# Fitting an antibody Fv to a bacterial ABM domain

The surface covered by this antibody fragment lay mainly along a helical stretch of a bacterial ABM domain-containing protein, and extended onto a nearby loop and strand. It mixed small and hydrophobic side chains with an asparagine, a glutamate and several lysines. All structures and binding changes described here were predicted by computation, and none was observed in an experiment.

Target sequence: MTKFALYVPLEAKPGKEKDVAAFLKSALPLVDAEPGTISWFAIQEGPSSFAIFDTFNDEAGRDAHLNGKVAAALMEKVKTGDLFAKAPQIMKLEIIASKLPK

Starting Fv: VH: EVHLQQSGPELVKPGASVKMSCKTSGYENYLGSLHWMKQSHGKSLEWIGGIDDYFREITYNQKFKVRATLTVGRSSSTAYMDLRSLTSEDSAVYYCVRDQDSFSKDEFVWGAGTTVTVSS VL: DIVLTQSPGSLTVSLGQRATISCRASESLLLFGKYFLHWYQQKPGQSPKLLIYRASKLDFGIPARFNGSGSGTDFALTINPVEADDVATYFCQQGYRFPQTFGGGTKLEIK

Predicted starting complex, target first:
Amino acid sequence: MTKFALYVPLEAKPGKEKDVAAFLKSALPLVDAEPGTISWFAIQEGPSSFAIFDTFNDEAGRDAHLNGKVAAALMEKVKTGDLFAKAPQIMKLEIIASKLPK
Amino acid sequence: EVHLQQSGPELVKPGASVKMSCKTSGYENYLGSLHWMKQSHGKSLEWIGGIDDYFREITYNQKFKVRATLTVGRSSSTAYMDLRSLTSEDSAVYYCVRDQDSFSKDEFVWGAGTTVTVSS
Amino acid sequence: DIVLTQSPGSLTVSLGQRATISCRASESLLLFGKYFLHWYQQKPGQSPKLLIYRASKLDFGIPARFNGSGSGTDFALTINPVEADDVATYFCQQGYRFPQTFGGGTKLEIK
């Protein structure tokens, strides 16, 4: 049963909104290679506001994601200072109710 | 287990170019980013630039951007740095470093360095 | 660029004494609850050797007499007790943002 999640709000710099969207879309093949990541969503919340929301069955799957290629790519992008208006925060969450396809 | 093997020393004249290499072996899954560092005798280190594993994106220190070119070989396990228009100020040891910045895992592996001597 | 200011530039201590080296960053190095500040030891003719990563964590095989501390912008490396093998130059390095930068170094000598 899916019990754990991450929520990562991302704010694009002015003029970088499409670059952030493209970066998030480019991460999908890396996520597809992660068996412990149950669902993964790249979300646009407003013109310059984005987020990642993803779910895991256990902490091991969440840890593997945080040590994986998607997390590494995000950290590298943060270090460039090119895309994000501020350093992203990663929120570790517990899921209290869910409905998933079977 | 991760091991970096750097190319041998270079003795060159001012105005010349050098190409040095760094080969990573002993990795299992993820290589991480590769970075190049310069150290002049008796001085601290300067970051020249780096390349990430997945996107092959290159980031340069502005100080070196005009004269340095970072590339990778076919397998990503061998990286190269070309330095052009060398002066005596480029005499230094050049290190490659494999670095994986993640939440739970750090892997900092340094090569032994490539000594470049620029003499007239 | 993030400037790392190390002090002192050189330090002479007696065997068995405590040595403390400071590193101050021009901005916070906090990312995702971790400080991306690392400490290296370098002996002449050798590549740098990682001692402490993420401000306070000992690298594999490093003796417990090495200790890293600090937060935000102010960090310290403490060696206690100092042994003969510790004669070297020590550098702090930030991995928080590109370009990565290093402190100017601190030479440790024994009386």

Numbering is sequential along each chain. Binder residues carry the prefix VH or VL, and those without one belong to the target. At the start, VH reached Phe23, Asn67 and Lys77, among others, while VL covered Met75, Val78 and the loop around Pro88. Both chains met Lys79. Each step was made on, and compared with, the best design so far, called the template.

## Step 1: VH F55Y and VH F103P

Together, VH F55Y and VH F103P were predicted to leave binding about the same. VH Tyr55 stayed against Phe23, exchanged Ala73 for Lys77 and formed a hydrogen bond to Ser26. VH Pro103 gave up the phenylalanine's packing against Leu66 and Ile90. A gain may have offset a loss, and the starting design remained the template.

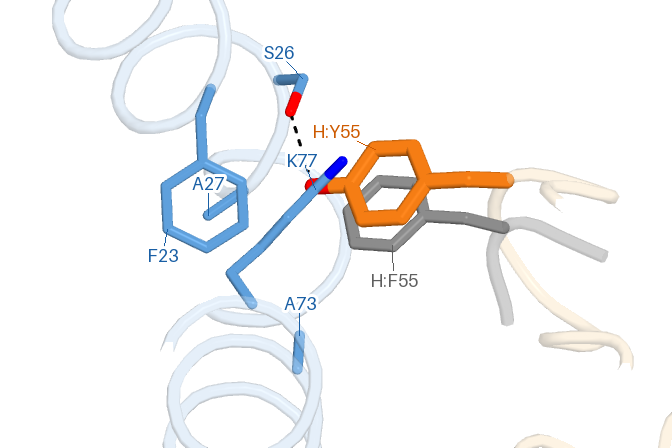
VH F55Y, with the old side chain in gray, the new one in orange, and target residues including Phe23, Ser26 and Lys77 in blue. In every panel, a dashed line is a polar contact in that particular model; the text goes by what most predictions agree on, which may be fewer bonds.

## Step 2: VH S102N and VH F103Y

The pair VH S102N and VH F103Y was predicted to improve binding. In CDR-H3, VH Asn102 rested against Asn67, to which the serine had been hydrogen-bonded. VH Tyr103 retained Leu66 and Ile90, reached Lys92 and made a backbone hydrogen bond to Asn67. Tyrosine plausibly suited a hydrophobic patch with a polar rim, although neither change was tested alone. Both entered the template, despite a new close approach between the like charges of VH Asp52 and the target's Glu76.

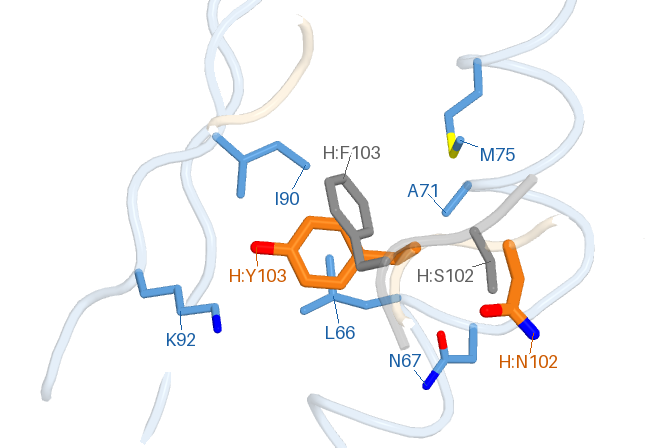
VH S102N and VH F103Y beside target Leu66, Asn67, Ile90 and Lys92.

## Step 3: VH S33K and VH E57D

With VH S33K and VH E57D, the Fv was predicted to bind far more weakly. VH Ser33 had only grazed Glu76, while VH Glu57 had formed a salt bridge with Lys77. The variant could not be placed reliably on the target, so its contacts were unknown. The lysine may have been too long, or the aspartate too short.

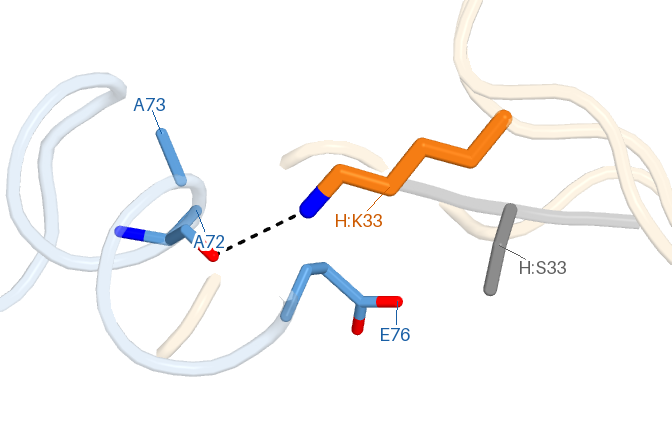
VH S33K with target Ala72, Ala73 and Glu76.

## Step 4: VL F36N

VL F36N made little difference to predicted binding and was not adopted. The CDR-L1 phenylalanine had lain against Met75, whereas the asparagine found no lasting partner. That contact appeared dispensable, perhaps because VL Phe32 also covered Met75.

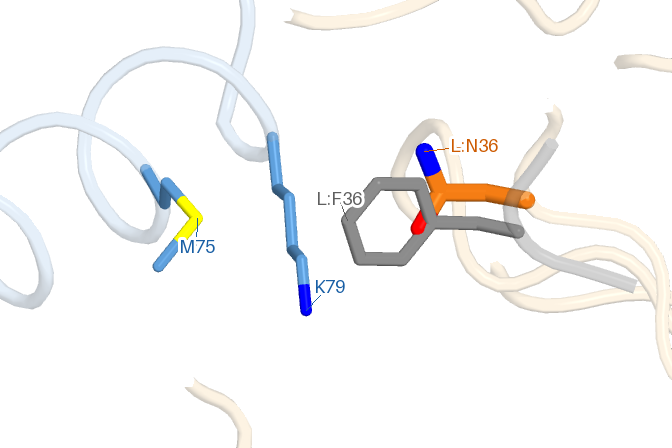
VL F36N near target Met75 and Lys79.

## Step 5: VH Y54D and VL R97K

Combining VH Y54D with VL R97K was predicted to impair binding severely. VH Tyr54 had rested on Lys69 and Ala73, and VL Arg97 had brushed Val78, Lys79 and Gly81. No dependable arrangement of the complex emerged. Placing a carboxylate near the nonpolar Ala73 could have been costly, but the loss of the arginine could equally have been responsible.

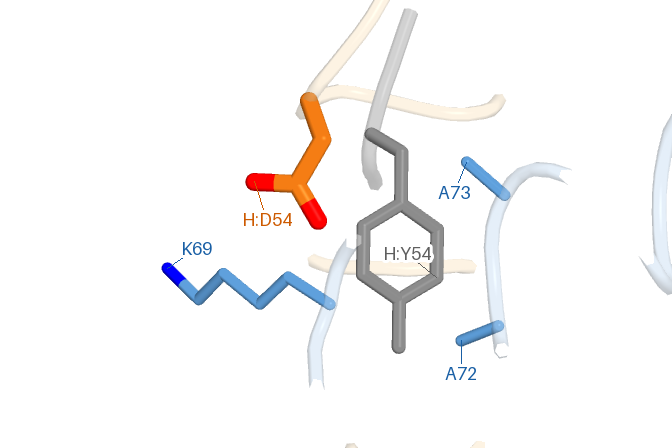
VH Y54D with target Lys69, Ala72 and Ala73.

## Step 6: VL R97G

On its own, VL R97G was predicted to diminish binding greatly. The variant had no reliable placement, and the arginine's faint contacts with Val78, Lys79 and Gly81 did not explain so large an effect. Glycine may have loosened CDR-L3, or the arginine may have contributed more than those contacts suggested.

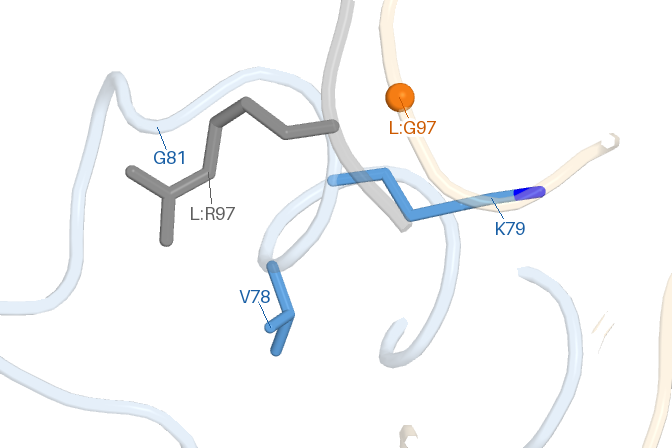
VL R97G beside target Val78, Lys79 and Gly81.

## Step 7: VH Y103D and VL R54G

The variant carrying VH Y103D and VL R54G was predicted to bind much more weakly, and its position on the target was uncertain. It lacked the ring that had covered Leu66, Ile90 and Lys92, along with a CDR-L2 arginine that had skimmed Met75. Since proline had been tolerated at VH 103 in step 1, a charge beside hydrophobic residues was a likelier problem than ring loss alone. The VL change may also have contributed.

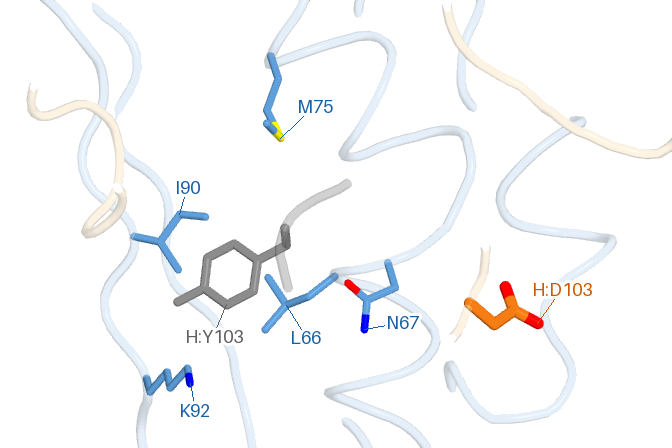
VH Y103D, laid onto the earlier design's pose, with target Leu66, Asn67, Ile90 and Lys92.

## Step 8: VL F36L and VL R97Y

VL F36L with VL R97Y was predicted to impair binding sharply. No trustworthy structure showed what became of the packing on Met75 or the light contacts around Lys79. Suspicion fell on VL 97, because VL 36 had accepted asparagine, whereas lysine, glycine and now tyrosine in place of the arginine had each accompanied a large loss.

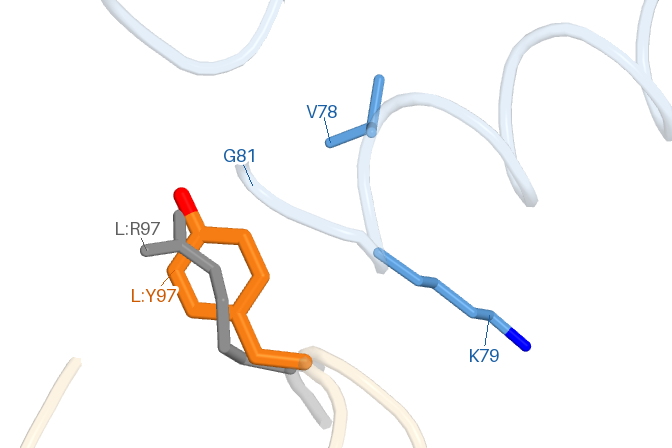
VL R97Y near target Val78, Lys79 and Gly81.

## Step 9: VL F98Y

The single change VL F98Y was predicted to boost binding strongly. The CDR-L3 tyrosine preserved the phenylalanine's packing on Lys79 and Thr80 and its main-chain hydrogen bond with Lys79. It also lay against Glu76 and hydrogen-bonded to it, and VH Phe55 gained contact with the same glutamate. The added hydroxyl probably gave the carboxylate a donor without disturbing an already seated ring. This variant became the template.

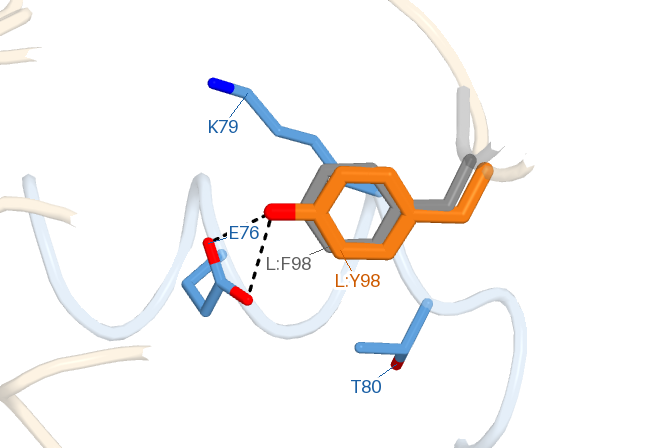
VL F98Y with target Glu76, Lys79 and Thr80.

## Step 10: VH Y103I and VL G95Y

After VH Y103I and VL G95Y, the Fv was predicted to bind far more weakly. VH Ile103 lost Leu66, Ile90 and Lys92 and scarcely reached Asn67 and Gly68. VL Tyr95, like the glycine, only brushed Lys79. Although VL Phe36 now met that lysine, its salt bridges to VH Asp99 and VH Asp101 disappeared. Both the lost packing and the disturbed charge pairing may have mattered.

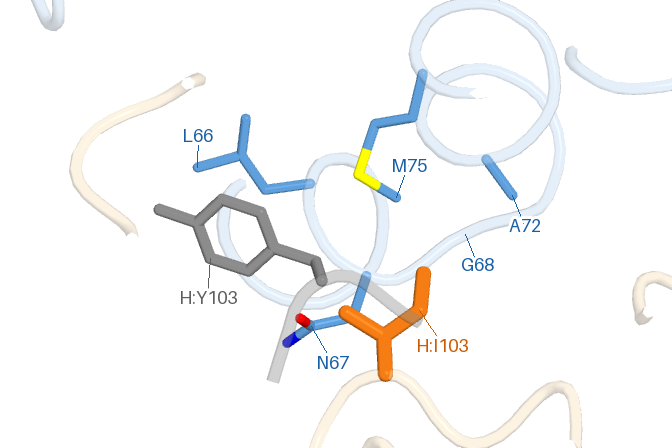
VH Y103I, with the old binder laid onto the new pose, near target Leu66, Asn67 and Gly68.

## Step 11: VH F55S and VH S104L

VH F55S and VH S104L were jointly predicted to diminish binding. VH Ser55 kept none of the ring's contacts with Phe23, Ala73, Glu76 and Lys77. VH Leu104 lay against Asp63 and Asn67 and kept the backbone hydrogen bond to Asn67, but had no hydroxyl for the side-chain one. Elsewhere, VH Tyr54 shifted from Ala72 to Leu30 and Lys69, and VH Asp99 lost its salt bridge. Either change could have accounted for the decline.

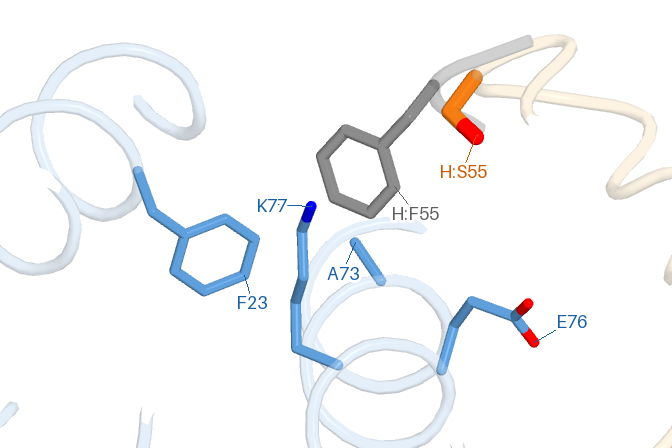
VH F55S beside target Phe23, Ala73, Glu76 and Lys77.

## Step 12: VL Y96V and VL Y98F

Pairing VL Y96V with the reversion VL Y98F was predicted to impair binding heavily. VL Val96 no longer reached Ala87 and only grazed Lys79. VL Phe98 kept its packing and main-chain bond but lost the hydrogen bond to Glu76, and VH contacts with Lys69 and Ala72 also lapsed. The result agreed with step 9 on the hydroxyl's value, though the valine's share was unknown.

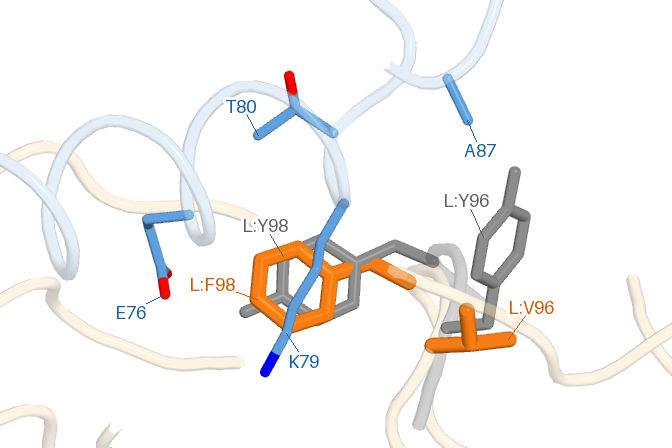
VL Y96V and VL Y98F with target Glu76, Lys79, Thr80 and Ala87.

## Step 13: VH Y54I and VH D101S

With VH Y54I and VH D101S, the Fv was predicted to bind more tightly. VH Ile54 held Ala72 and Ala73 but left Glu76, while VH Leu31 gained Gly68 and Ala72. VH Ser101 surrendered a salt bridge to Lys79, which still had VH Asp99 as a partner. A smaller hydrophobic residue may have let the loops settle against the alanines, but the two changes were not separated. Both were carried into the template.

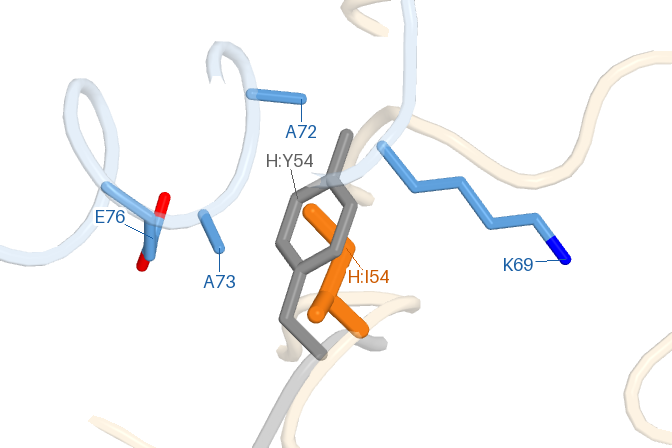
VH Y54I near target Lys69, Ala72, Ala73 and Glu76.

## Step 14: VH L31I

VH L31I was predicted to leave binding essentially unchanged. The CDR-H1 leucine had touched Gly68, Lys69 and Ala72, and its isomer kept only Lys69. The other contacts seemed to count for little, and the template retained leucine.

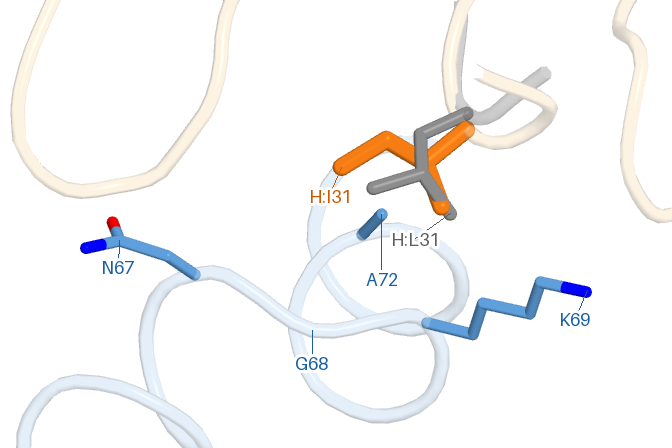
VH L31I with target Gly68, Lys69 and Ala72.

## Step 15: VH S33V and VH S104I

The combination of VH S33V and VH S104I was predicted to impair binding. VH Val33 made marginal contact with Glu76, where serine had made no stable one. VH Ile104 leaned on Asn67 without either of the serine's hydrogen bonds, and VH Phe55 slipped from Glu76 and Lys77. As in step 11, a hydrophobic residue seemed a poor partner for Asn67, though a second change again clouded the inference.

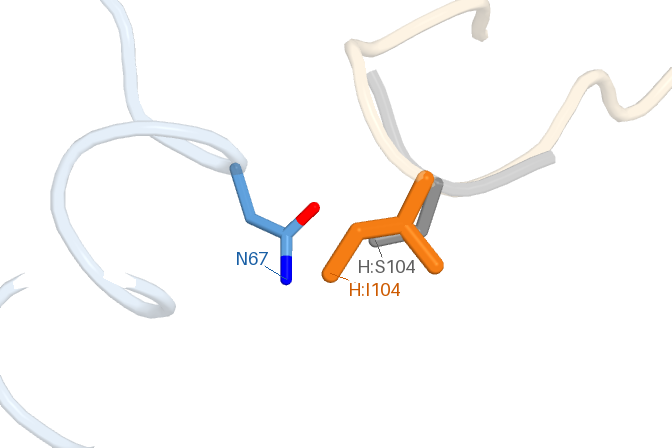
VH S104I beside target Asn67.

## Step 16: VH N102T

Predicted binding held steady with VH N102T. Threonine rested against Asn67 as asparagine had, and added a hydrogen bond. That bond may merely have replaced one to water, and the template stayed as it was.

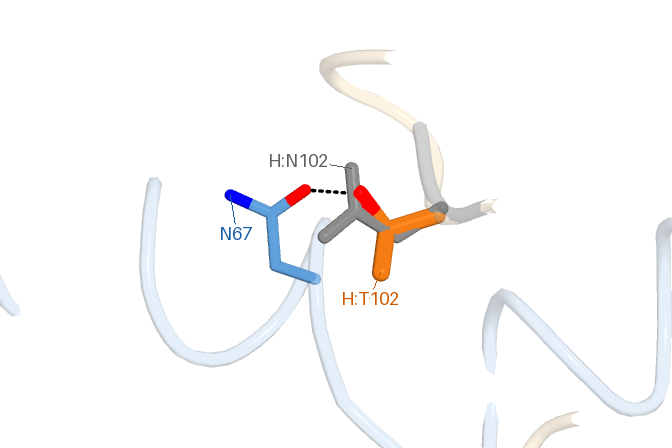
VH N102T with target Asn67.

## Step 17: VH F55Y and VL G95D

VH F55Y with VL G95D was predicted neither to boost nor to diminish binding appreciably. VH Tyr55 again bonded to Ser26, but lost Glu76. VL Asp95 formed a salt bridge and a backbone hydrogen bond with Lys79, which glycine had hardly touched. VH Ile54 gained Lys69 as VH Leu31 lost Ala72. The cost of stripping water from the new polar groups may have cancelled their benefit, and neither change was kept.

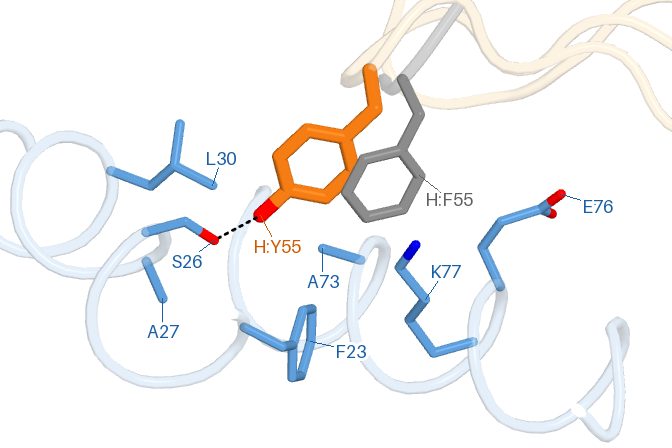
VH F55Y near target Phe23, Ser26, Ala73 and Lys77.

## Step 18: VH S104T and VL L31M

The Fv bearing VH S104T and VL L31M was predicted to bind about as tightly as the template. VH Thr104 preserved the serine's hydrogen bonds to Asn67, consistent with a preference for a small hydroxyl side chain. VL Met31 kept Val78 and added Met75, and its CDR-L1 neighbours gained backbone hydrogen bonds to Pro88 and Gln89, while VH Leu31 lost Gly68 and Ala72. The changes were not adopted.

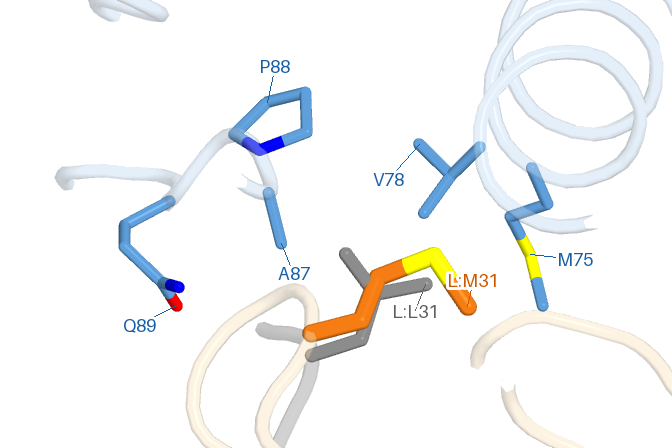
VL L31M with target Met75, Val78, Pro88 and Gln89.

## The resulting design

The best design was the template from step 13, which carried VH Y54I, VH D101S, VH S102N, VH F103Y and VL F98Y. It was predicted to bind far more tightly than the starting Fv, and its interface was modelled with confidence.

Its sequence: VH: EVHLQQSGPELVKPGASVKMSCKTSGYENYLGSLHWMKQSHGKSLEWIGGIDDIFREITYNQKFKVRATLTVGRSSSTAYMDLRSLTSEDSAVYYCVRDQSNYSKDEFVWGAGTTVTVSS VL: DIVLTQSPGSLTVSLGQRATISCRASESLLLFGKYFLHWYQQKPGQSPKLLIYRASKLDFGIPARFNGSGSGTDFALTINPVEADDVATYFCQQGYRYPQTFGGGTKLEIK

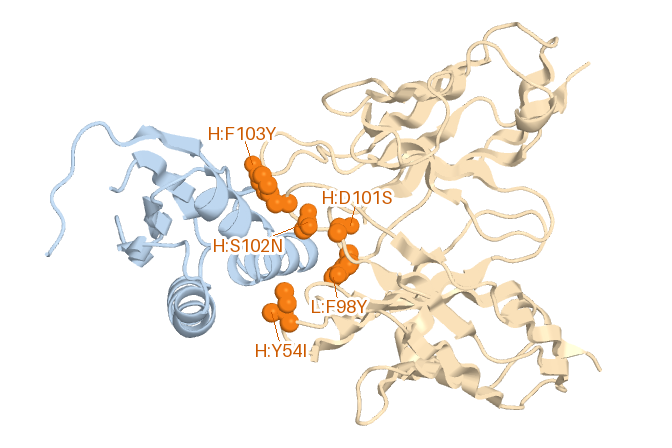
The whole final complex, with the target in pale blue, the binder in pale orange and the side chains that differ from the start as orange spheres.

## What this target wants from a binder

The predictions most clearly favored tyrosine at VL 98, with its ring against Lys79 and Thr80 and its hydroxyl offered to Glu76. They also favored keeping VL Arg97, which in the best design hydrogen-bonded to the backbone of Val78 and lay against Lys79 and Gly81. Single changes supported both preferences.

Paired changes suggested, less firmly, an aromatic ring at VH 55 against Phe23, tyrosine at VH 103 over Leu66 and Ile90, a compact hydrophobic residue at VH 54 against Ala72 and Ala73, and serine or threonine at VH 104 for Asn67. The best design also paired VH Glu57 with Lys77 and VH Asp99 with Lys79, and used VL Phe32 and VL Tyr96 to cover the surface around Met75 and Ala87.

The predictions disfavored variants with aspartate at VH 54 or VH 103, isoleucine at VH 103, a hydrophobic residue at VH 104, or a bulky one at VH 33 or VL 95, although each came with a second change. Extra polar contacts from VH 55, VH 102 or VL 95 brought no clear gain in predicted binding, so a new bond was not in itself a sign of a better design.